Scientist: The site combines exposed aromatic rings with acidic and basic side chains, so a binder has to cover greasy surface without stranding charges. The target is a TusE/DsrC/DsvC family sulfur relay protein from Thermanaerosceptrum fracticalcis.

Target sequence: MAMARMDREGYLVDWSEWDEEVAQVLARDEGIEHLTEKHWLVISFIRNYYEDFQQIPSLRKICTHTGLNTLEIYRLFPSGPVRGPCRIAGLSSLSGC

Starting minibinder, 65 residues: SDEERKATIRVLFFLLNITRDQLHAAIARQEAGEDTPAVTREIQGLERERDVLREQIQALEAMEQ

Colleague: Nothing here is measured; every structure is computed, and every binding outcome is inferred from those models. Each candidate is built on the incumbent, the best design so far, and compared with it.

Scientist: Take Q58→M. The binder's Q58, in helix 2, rests against the target's F53.

Colleague: Predicted affinity is about the same, so the incumbent stays. Methionine also touches F53, and apparently either side chain can cover that ring.

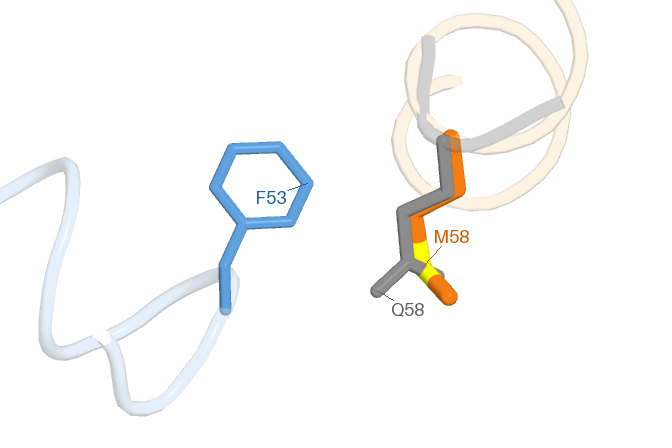
Q58→M beside target F53, with the old side chain gray, the new one orange and target residues blue. Each close-up shows one of several predicted models, with close polar atoms joined by dashes; a bond that most other predictions lack is treated as absent in the text.

Scientist: What about V39→I, at a helix 2 position with no lasting target contact?

Colleague: It is predicted to be harmless, without a gain worth keeping. Isoleucine makes no steady contact either.

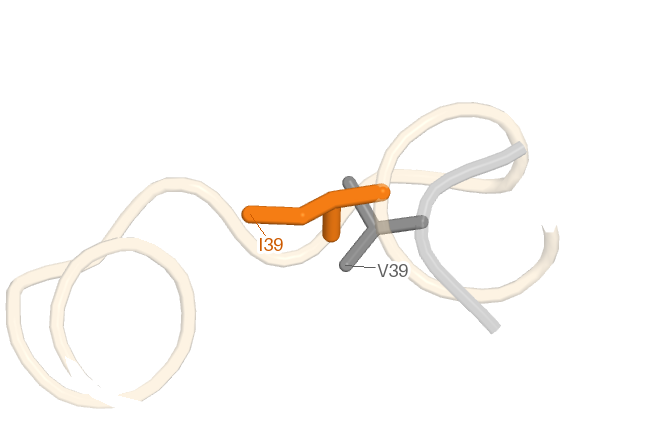
V39→I, with no target residue near enough to draw.

Scientist: In helix 1, R20 lies against the target's N48 and forms a salt bridge with its D52. What does R20→H do?

Colleague: Predicted affinity falls sharply, and the binder can no longer be placed reliably. Histidine is shorter and mostly uncharged, so it probably cannot sustain the bridge.

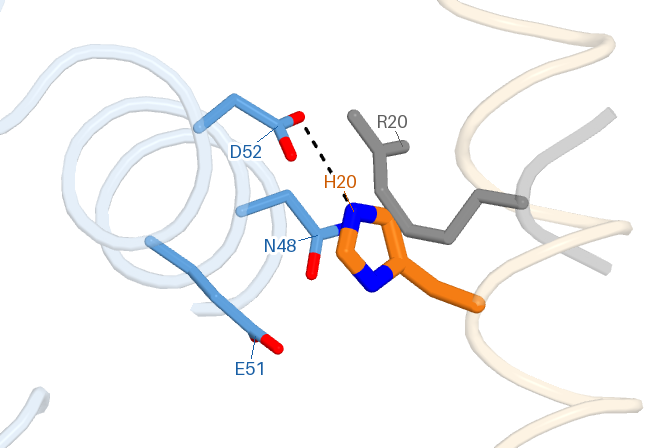
R20→H with target N48, E51 and D52.

Scientist: Suppose R20→F comes with R54→K. R54, in helix 2, touches the target's F53 and also bridges to D52.

Colleague: The pair is predicted to be severely damaging, leaving the binding mode uncertain. Phenylalanine removes a charge and lysine shortens a side chain, but their effects cannot be separated.

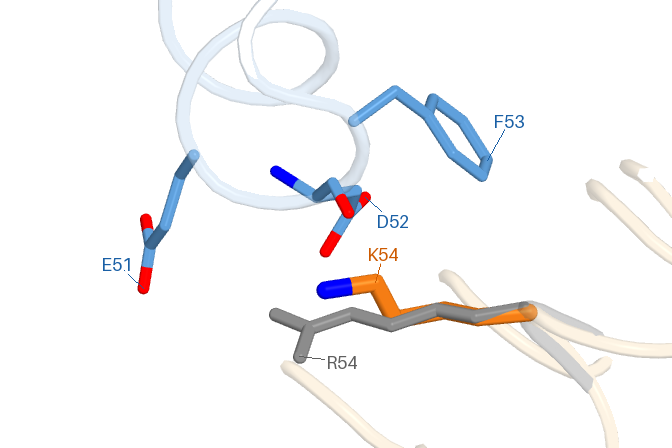
R54→K overlaid on the earlier design's pose, with target E51, D52 and F53.

Scientist: And E61→K? The binder's E61, in helix 2, sits against the target's K61.

Colleague: This candidate is predicted to bind far more weakly, with no dependable arrangement. Placing one lysine beside another likely turns attraction into repulsion.

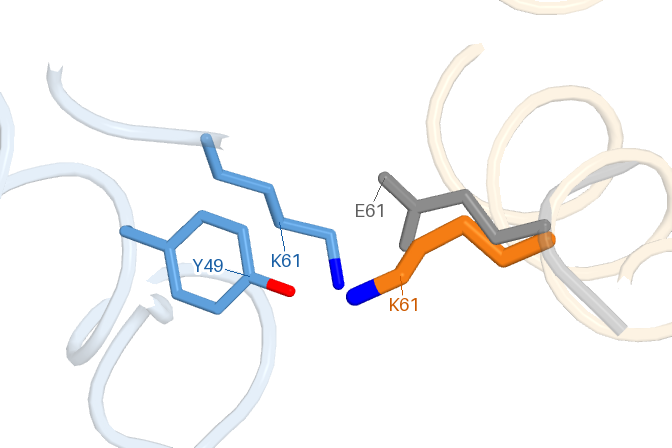
E61→K overlaid on the earlier design's pose, with target Y49 and K61.

Scientist: L15, in helix 1, has no regular partner on the target. How does L15→K fare?

Colleague: It is predicted to be tolerated, and the incumbent stands. Lysine finds no partner either. The binder's L16 now meets D52, and R20 touches E51 and hydrogen-bonds to N48, without a net benefit.

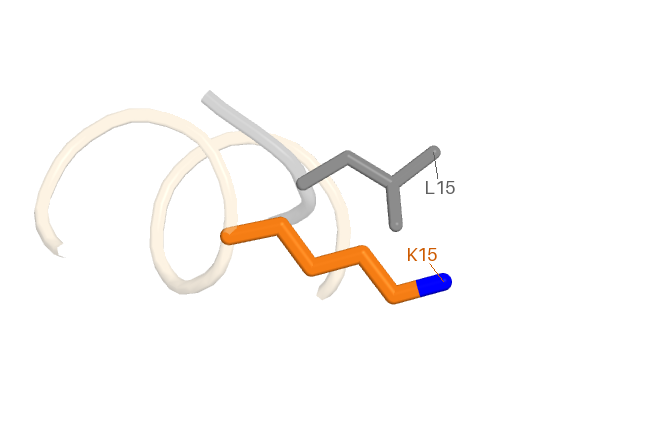
L15→K, with no target residue within drawing range.

Scientist: What happens with R54→L alone, at the arginine touching the target's D52 and F53?

Colleague: That is predicted to destabilize the complex greatly, and no trustworthy pose emerges. Leucine could suit F53 but cannot pair with D52, a bridge this incumbent seems to depend on.

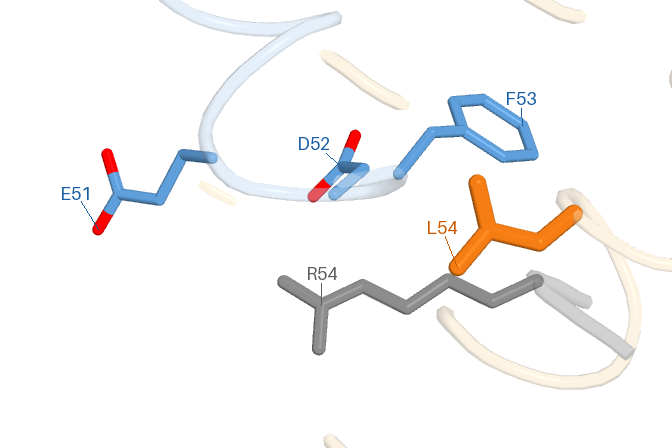
R54→L with target E51, D52 and F53.

Scientist: Consider E47→Q with Q58→R, both in helix 2. E47 makes no steady target contact, while Q58 touches F53.

Colleague: Predicted affinity rises, and both mutations enter the incumbent. R58 keeps the F53 contact and hydrogen-bonds to the target's D52 backbone, while Q47 stays unengaged. That bond may help, as may making the binder less negative near an acidic patch, but neither mutation is isolated.

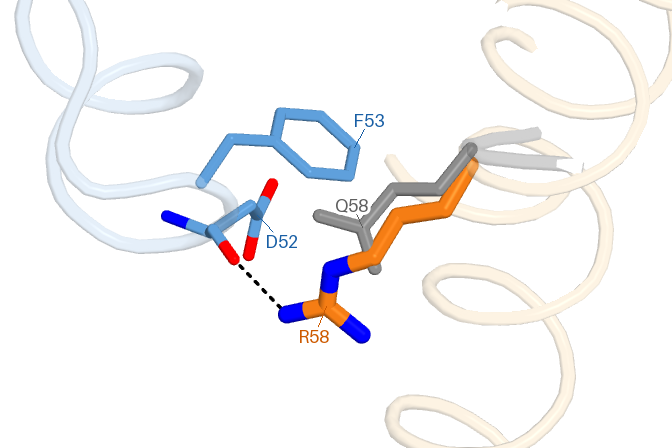
Q58→R with target D52 and F53.

Scientist: The binder's E61 now hydrogen-bonds to the target's Y49 besides touching K61. What of E61→S?

Colleague: It is predicted to be very harmful, and the pose becomes unreliable. Serine brings no repulsion, so this and the lysine result suggest that glutamate's own charge and reach matter.

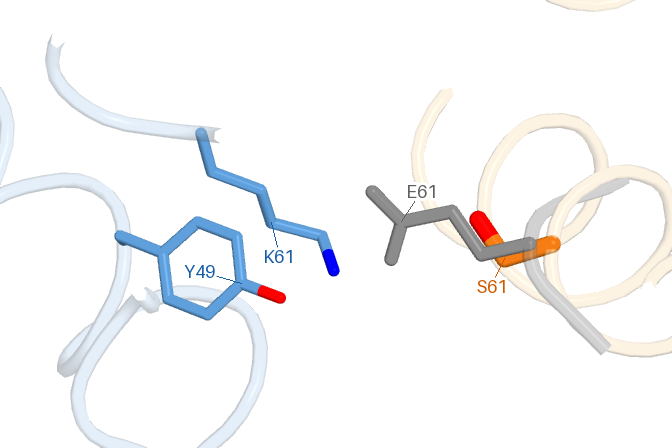
E61→S overlaid on the earlier design's pose, with target Y49 and K61.

Scientist: I9, in helix 1, only grazes the target's H65. What does I9→V change?

Colleague: Predicted affinity holds level, so isoleucine stays. Valine loses even that faint contact, which probably contributes little.

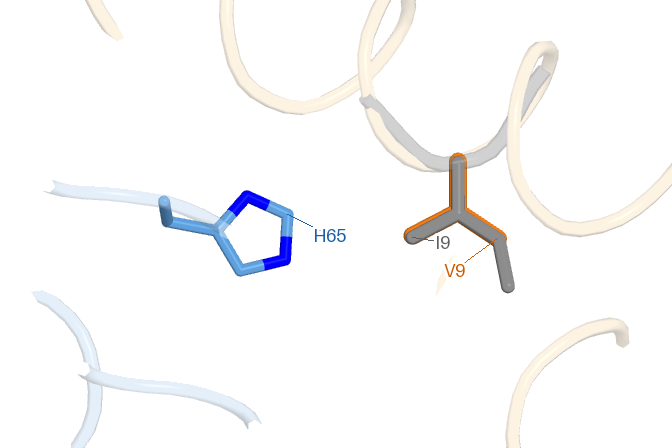
I9→V with target H65.

Scientist: How about R58→L with E64→A? R58 contacts the target's F53 and D52 backbone, and E64, in helix 2, just brushes its K61.

Colleague: Together they are predicted to bind more weakly. L58 retains F53 but loses the backbone bond, and A64 has no steady contact. The binder's E61 trades its Y49 bond for a bridge to K61, while L16 gains D52 and R54 the E51 backbone. Either mutation could be responsible.

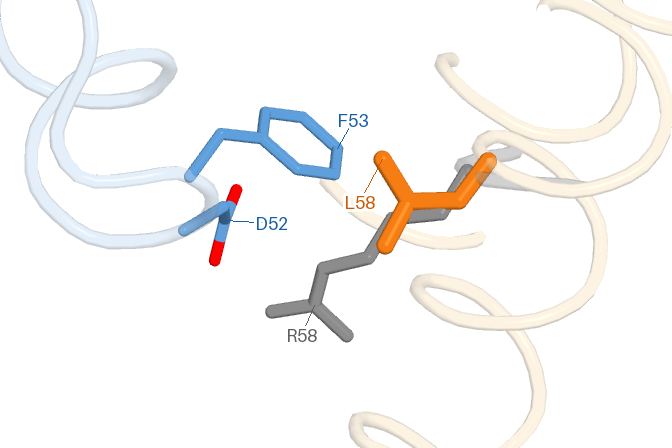
R58→L with target D52 and F53.

Scientist: Take I9→E, again replacing the isoleucine that skims the target's H65.

Colleague: Predicted affinity rises substantially, making this the incumbent. E9 forms a salt bridge with the target's K61 and lies against H65, hydrogen-bonding to it. The binder's E61 also bridges to K61. A carboxylate seems to suit this basic, polar edge much better than a hydrocarbon.

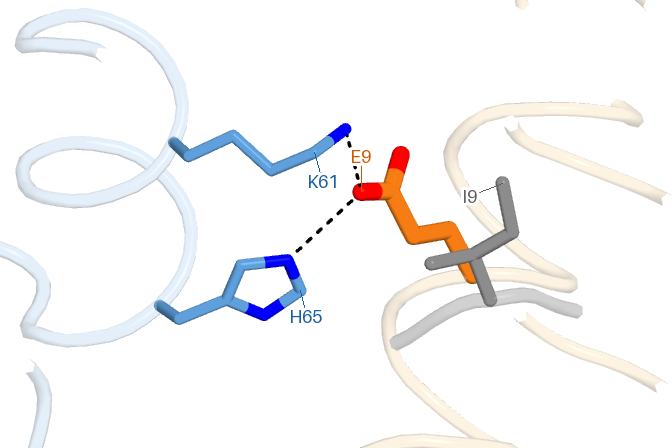
I9→E with target K61 and H65.

Scientist: What about R20→K, at the arginine contacting the target's N48 and D52?

Colleague: The mutation is predicted to be tolerated, though arginine remains. Lysine bridges to both E51 and D52, and the binder's E61 settles against Y49. Alongside histidine and phenylalanine, this suggests position 20 needs a long, positive side chain.

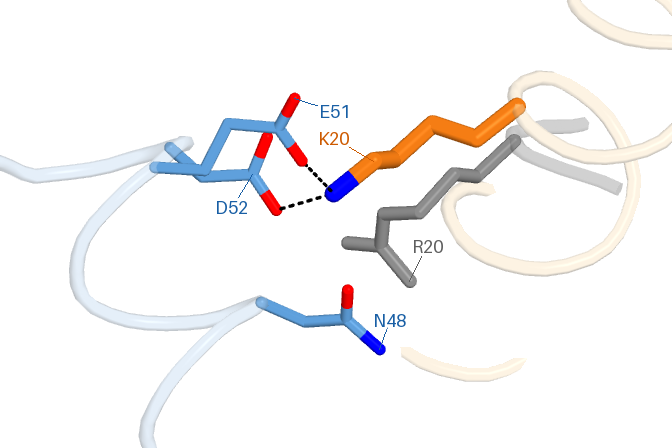
R20→K with target N48, E51 and D52.

Scientist: The binder's E64 now bridges to the target's K61. How does E64→D compare?

Colleague: Predicted affinity falls. Aspartate keeps the charge but loses steady contact, presumably because it is one methylene too short.

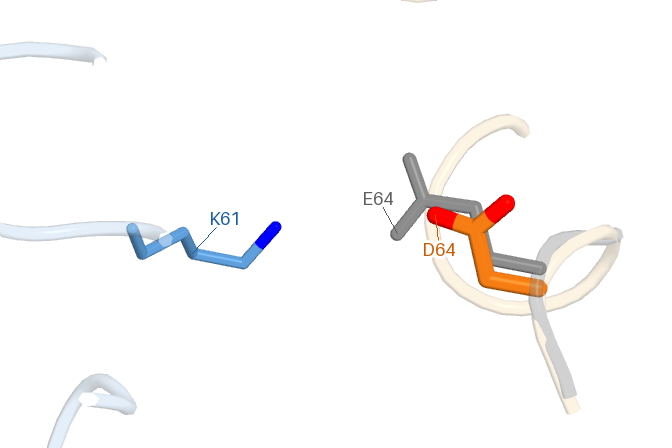
E64→D with target K61.

Scientist: I57, in helix 2, leans on the target's F53. What does I57→Y do?

Colleague: It is predicted to stabilize the complex and joins the incumbent. Tyrosine contacts Y49, F53 and H65, and hydrogen-bonds to H65. A larger ring with a polar tip plausibly fills this aromatic patch better. The binder's K6, F13 and L16 gain contacts with T64, N48 and D52 respectively, although F13 leaves F53 and R58 loses its backbone bond.

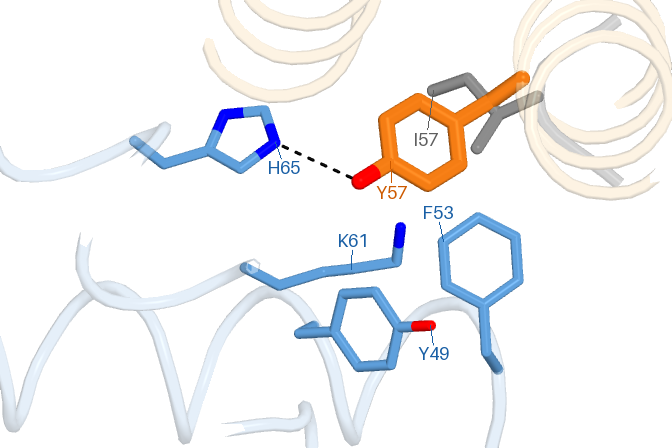
I57→Y with target Y49, F53, K61 and H65.

Scientist: Suppose R54→N accompanies Y57→D. R54 engages the target's D52, F53 and E51 backbone, while Y57 spans Y49, F53 and H65.

Colleague: Predicted affinity falls steeply, with no credible placement. Losing a salt bridge and putting a short acid among aromatic rings could each hurt, and their shares are unknown.

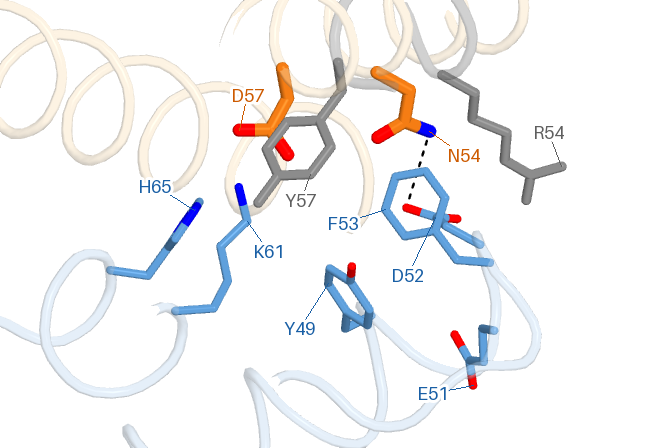
R54→N and Y57→D with target Y49, E51, D52, F53, K61 and H65.

Scientist: And L16→R? That helix 1 leucine rests against the target's D52.

Colleague: It is predicted to be highly damaging, and the model cannot settle on a pose. A nearby acid does not guarantee a useful bridge. The binder's R20 and R54 already pair with D52, so another arginine may crowd and repel them.

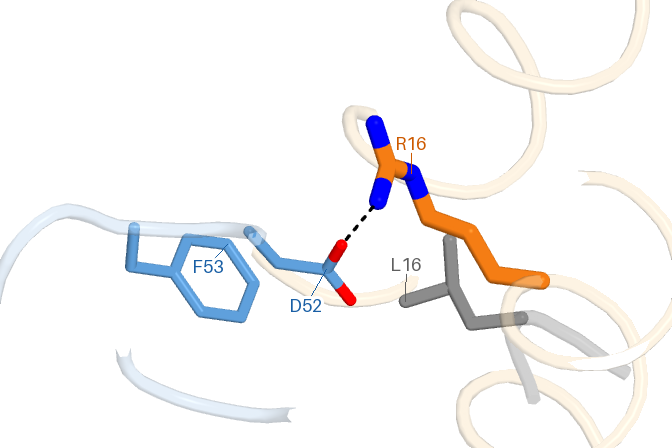
L16→R with target D52 and F53.

Scientist: Consider E9→D with R54→V. E9 bridges to the target's K61, and R54 holds its D52, F53 and E51 backbone.

Colleague: Predicted affinity is essentially unchanged, so the incumbent stays. D9 keeps the bridge and hydrogen-bonds to H65, while V54 touches only F53. Among other shifts, the binder's R10 bonds to the T64 backbone, Y57 bonds to K61, L16 moves from D52 to F53, and N17 loses its N48 bond. Given the earlier leucine result, perhaps the improved interface depends less on R54, or D9 compensates. The contacts don't settle it.

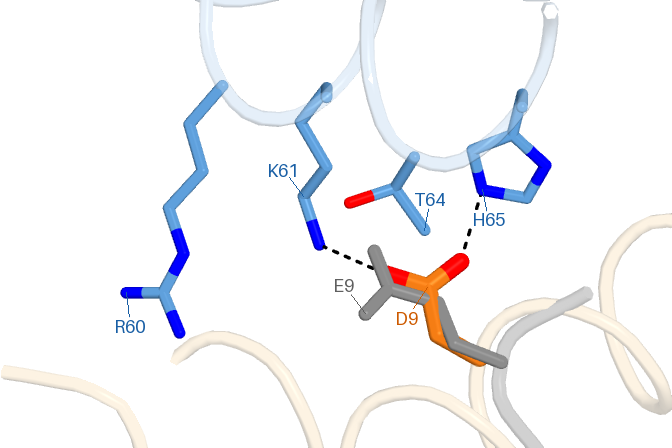
E9→D with target R60, K61, T64 and H65.

Scientist: N17, in helix 1, hydrogen-bonds to the target's N48. What about N17→A?

Colleague: The candidate is predicted to bind more weakly. Alanine makes no steady contact, and the missing hydrogen bond is the likely cost.

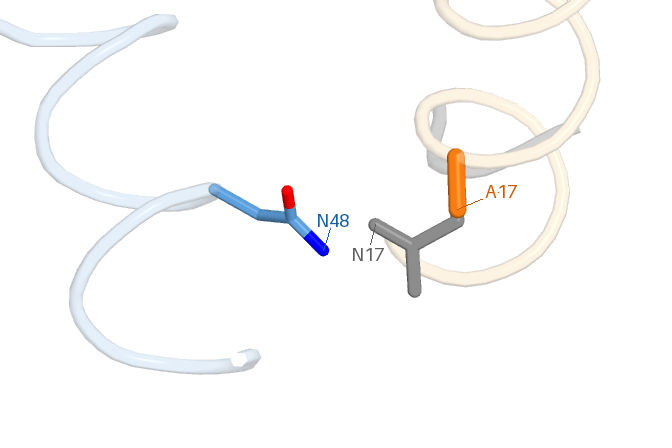
N17→A with target N48.

Scientist: Which design comes out best overall?

Colleague: The one carrying I9→E, E47→Q, I57→Y and Q58→R. It is predicted to bind far more tightly than the start, with a confidently modelled interface.

Its sequence is: SDEERKATERVLFFLLNITRDQLHAAIARQEAGEDTPAVTREIQGLQRERDVLREQYRALEAMEQ

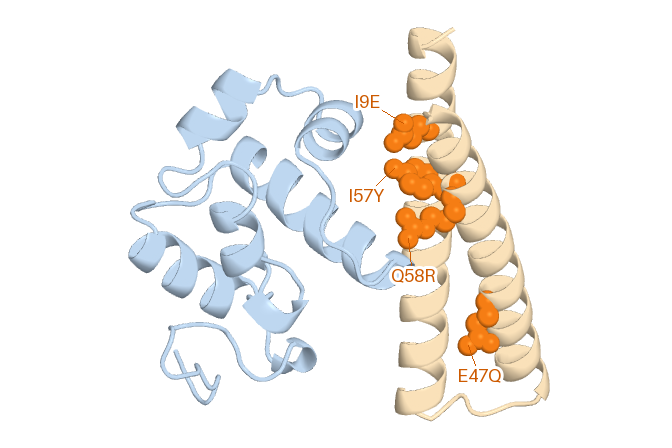
The final complex, with the target pale blue, the binder pale orange and side chains that differ from the start as orange spheres.

Scientist: So what does this target want from a binder?

Colleague: The predictions favor an aromatic center flanked by matched charges. The binder's Y57 and F13 cover the target's F45, Y49, F53 and H65 between them, although F13 is never varied.

On the target's basic side, they favor acids at binder positions 9, 61 and 64 around K61, with glutamate's length at 64, which also reaches R60. Near the target's E51 and D52, they favor arginine or lysine at binder position 20 and arginine at 54, though that one is replaceable in one paired mutation. The binder's R58 touches F53 and bonds to Q55, L16 covers D52, and N17 bonds to N48.

They disfavor rings at binder position 20, lysine or serine at 61, arginine at 16, and shortening the polar side chains at 17 or 64. The mutations at 15 and 39, off the interface, offer no predicted gain.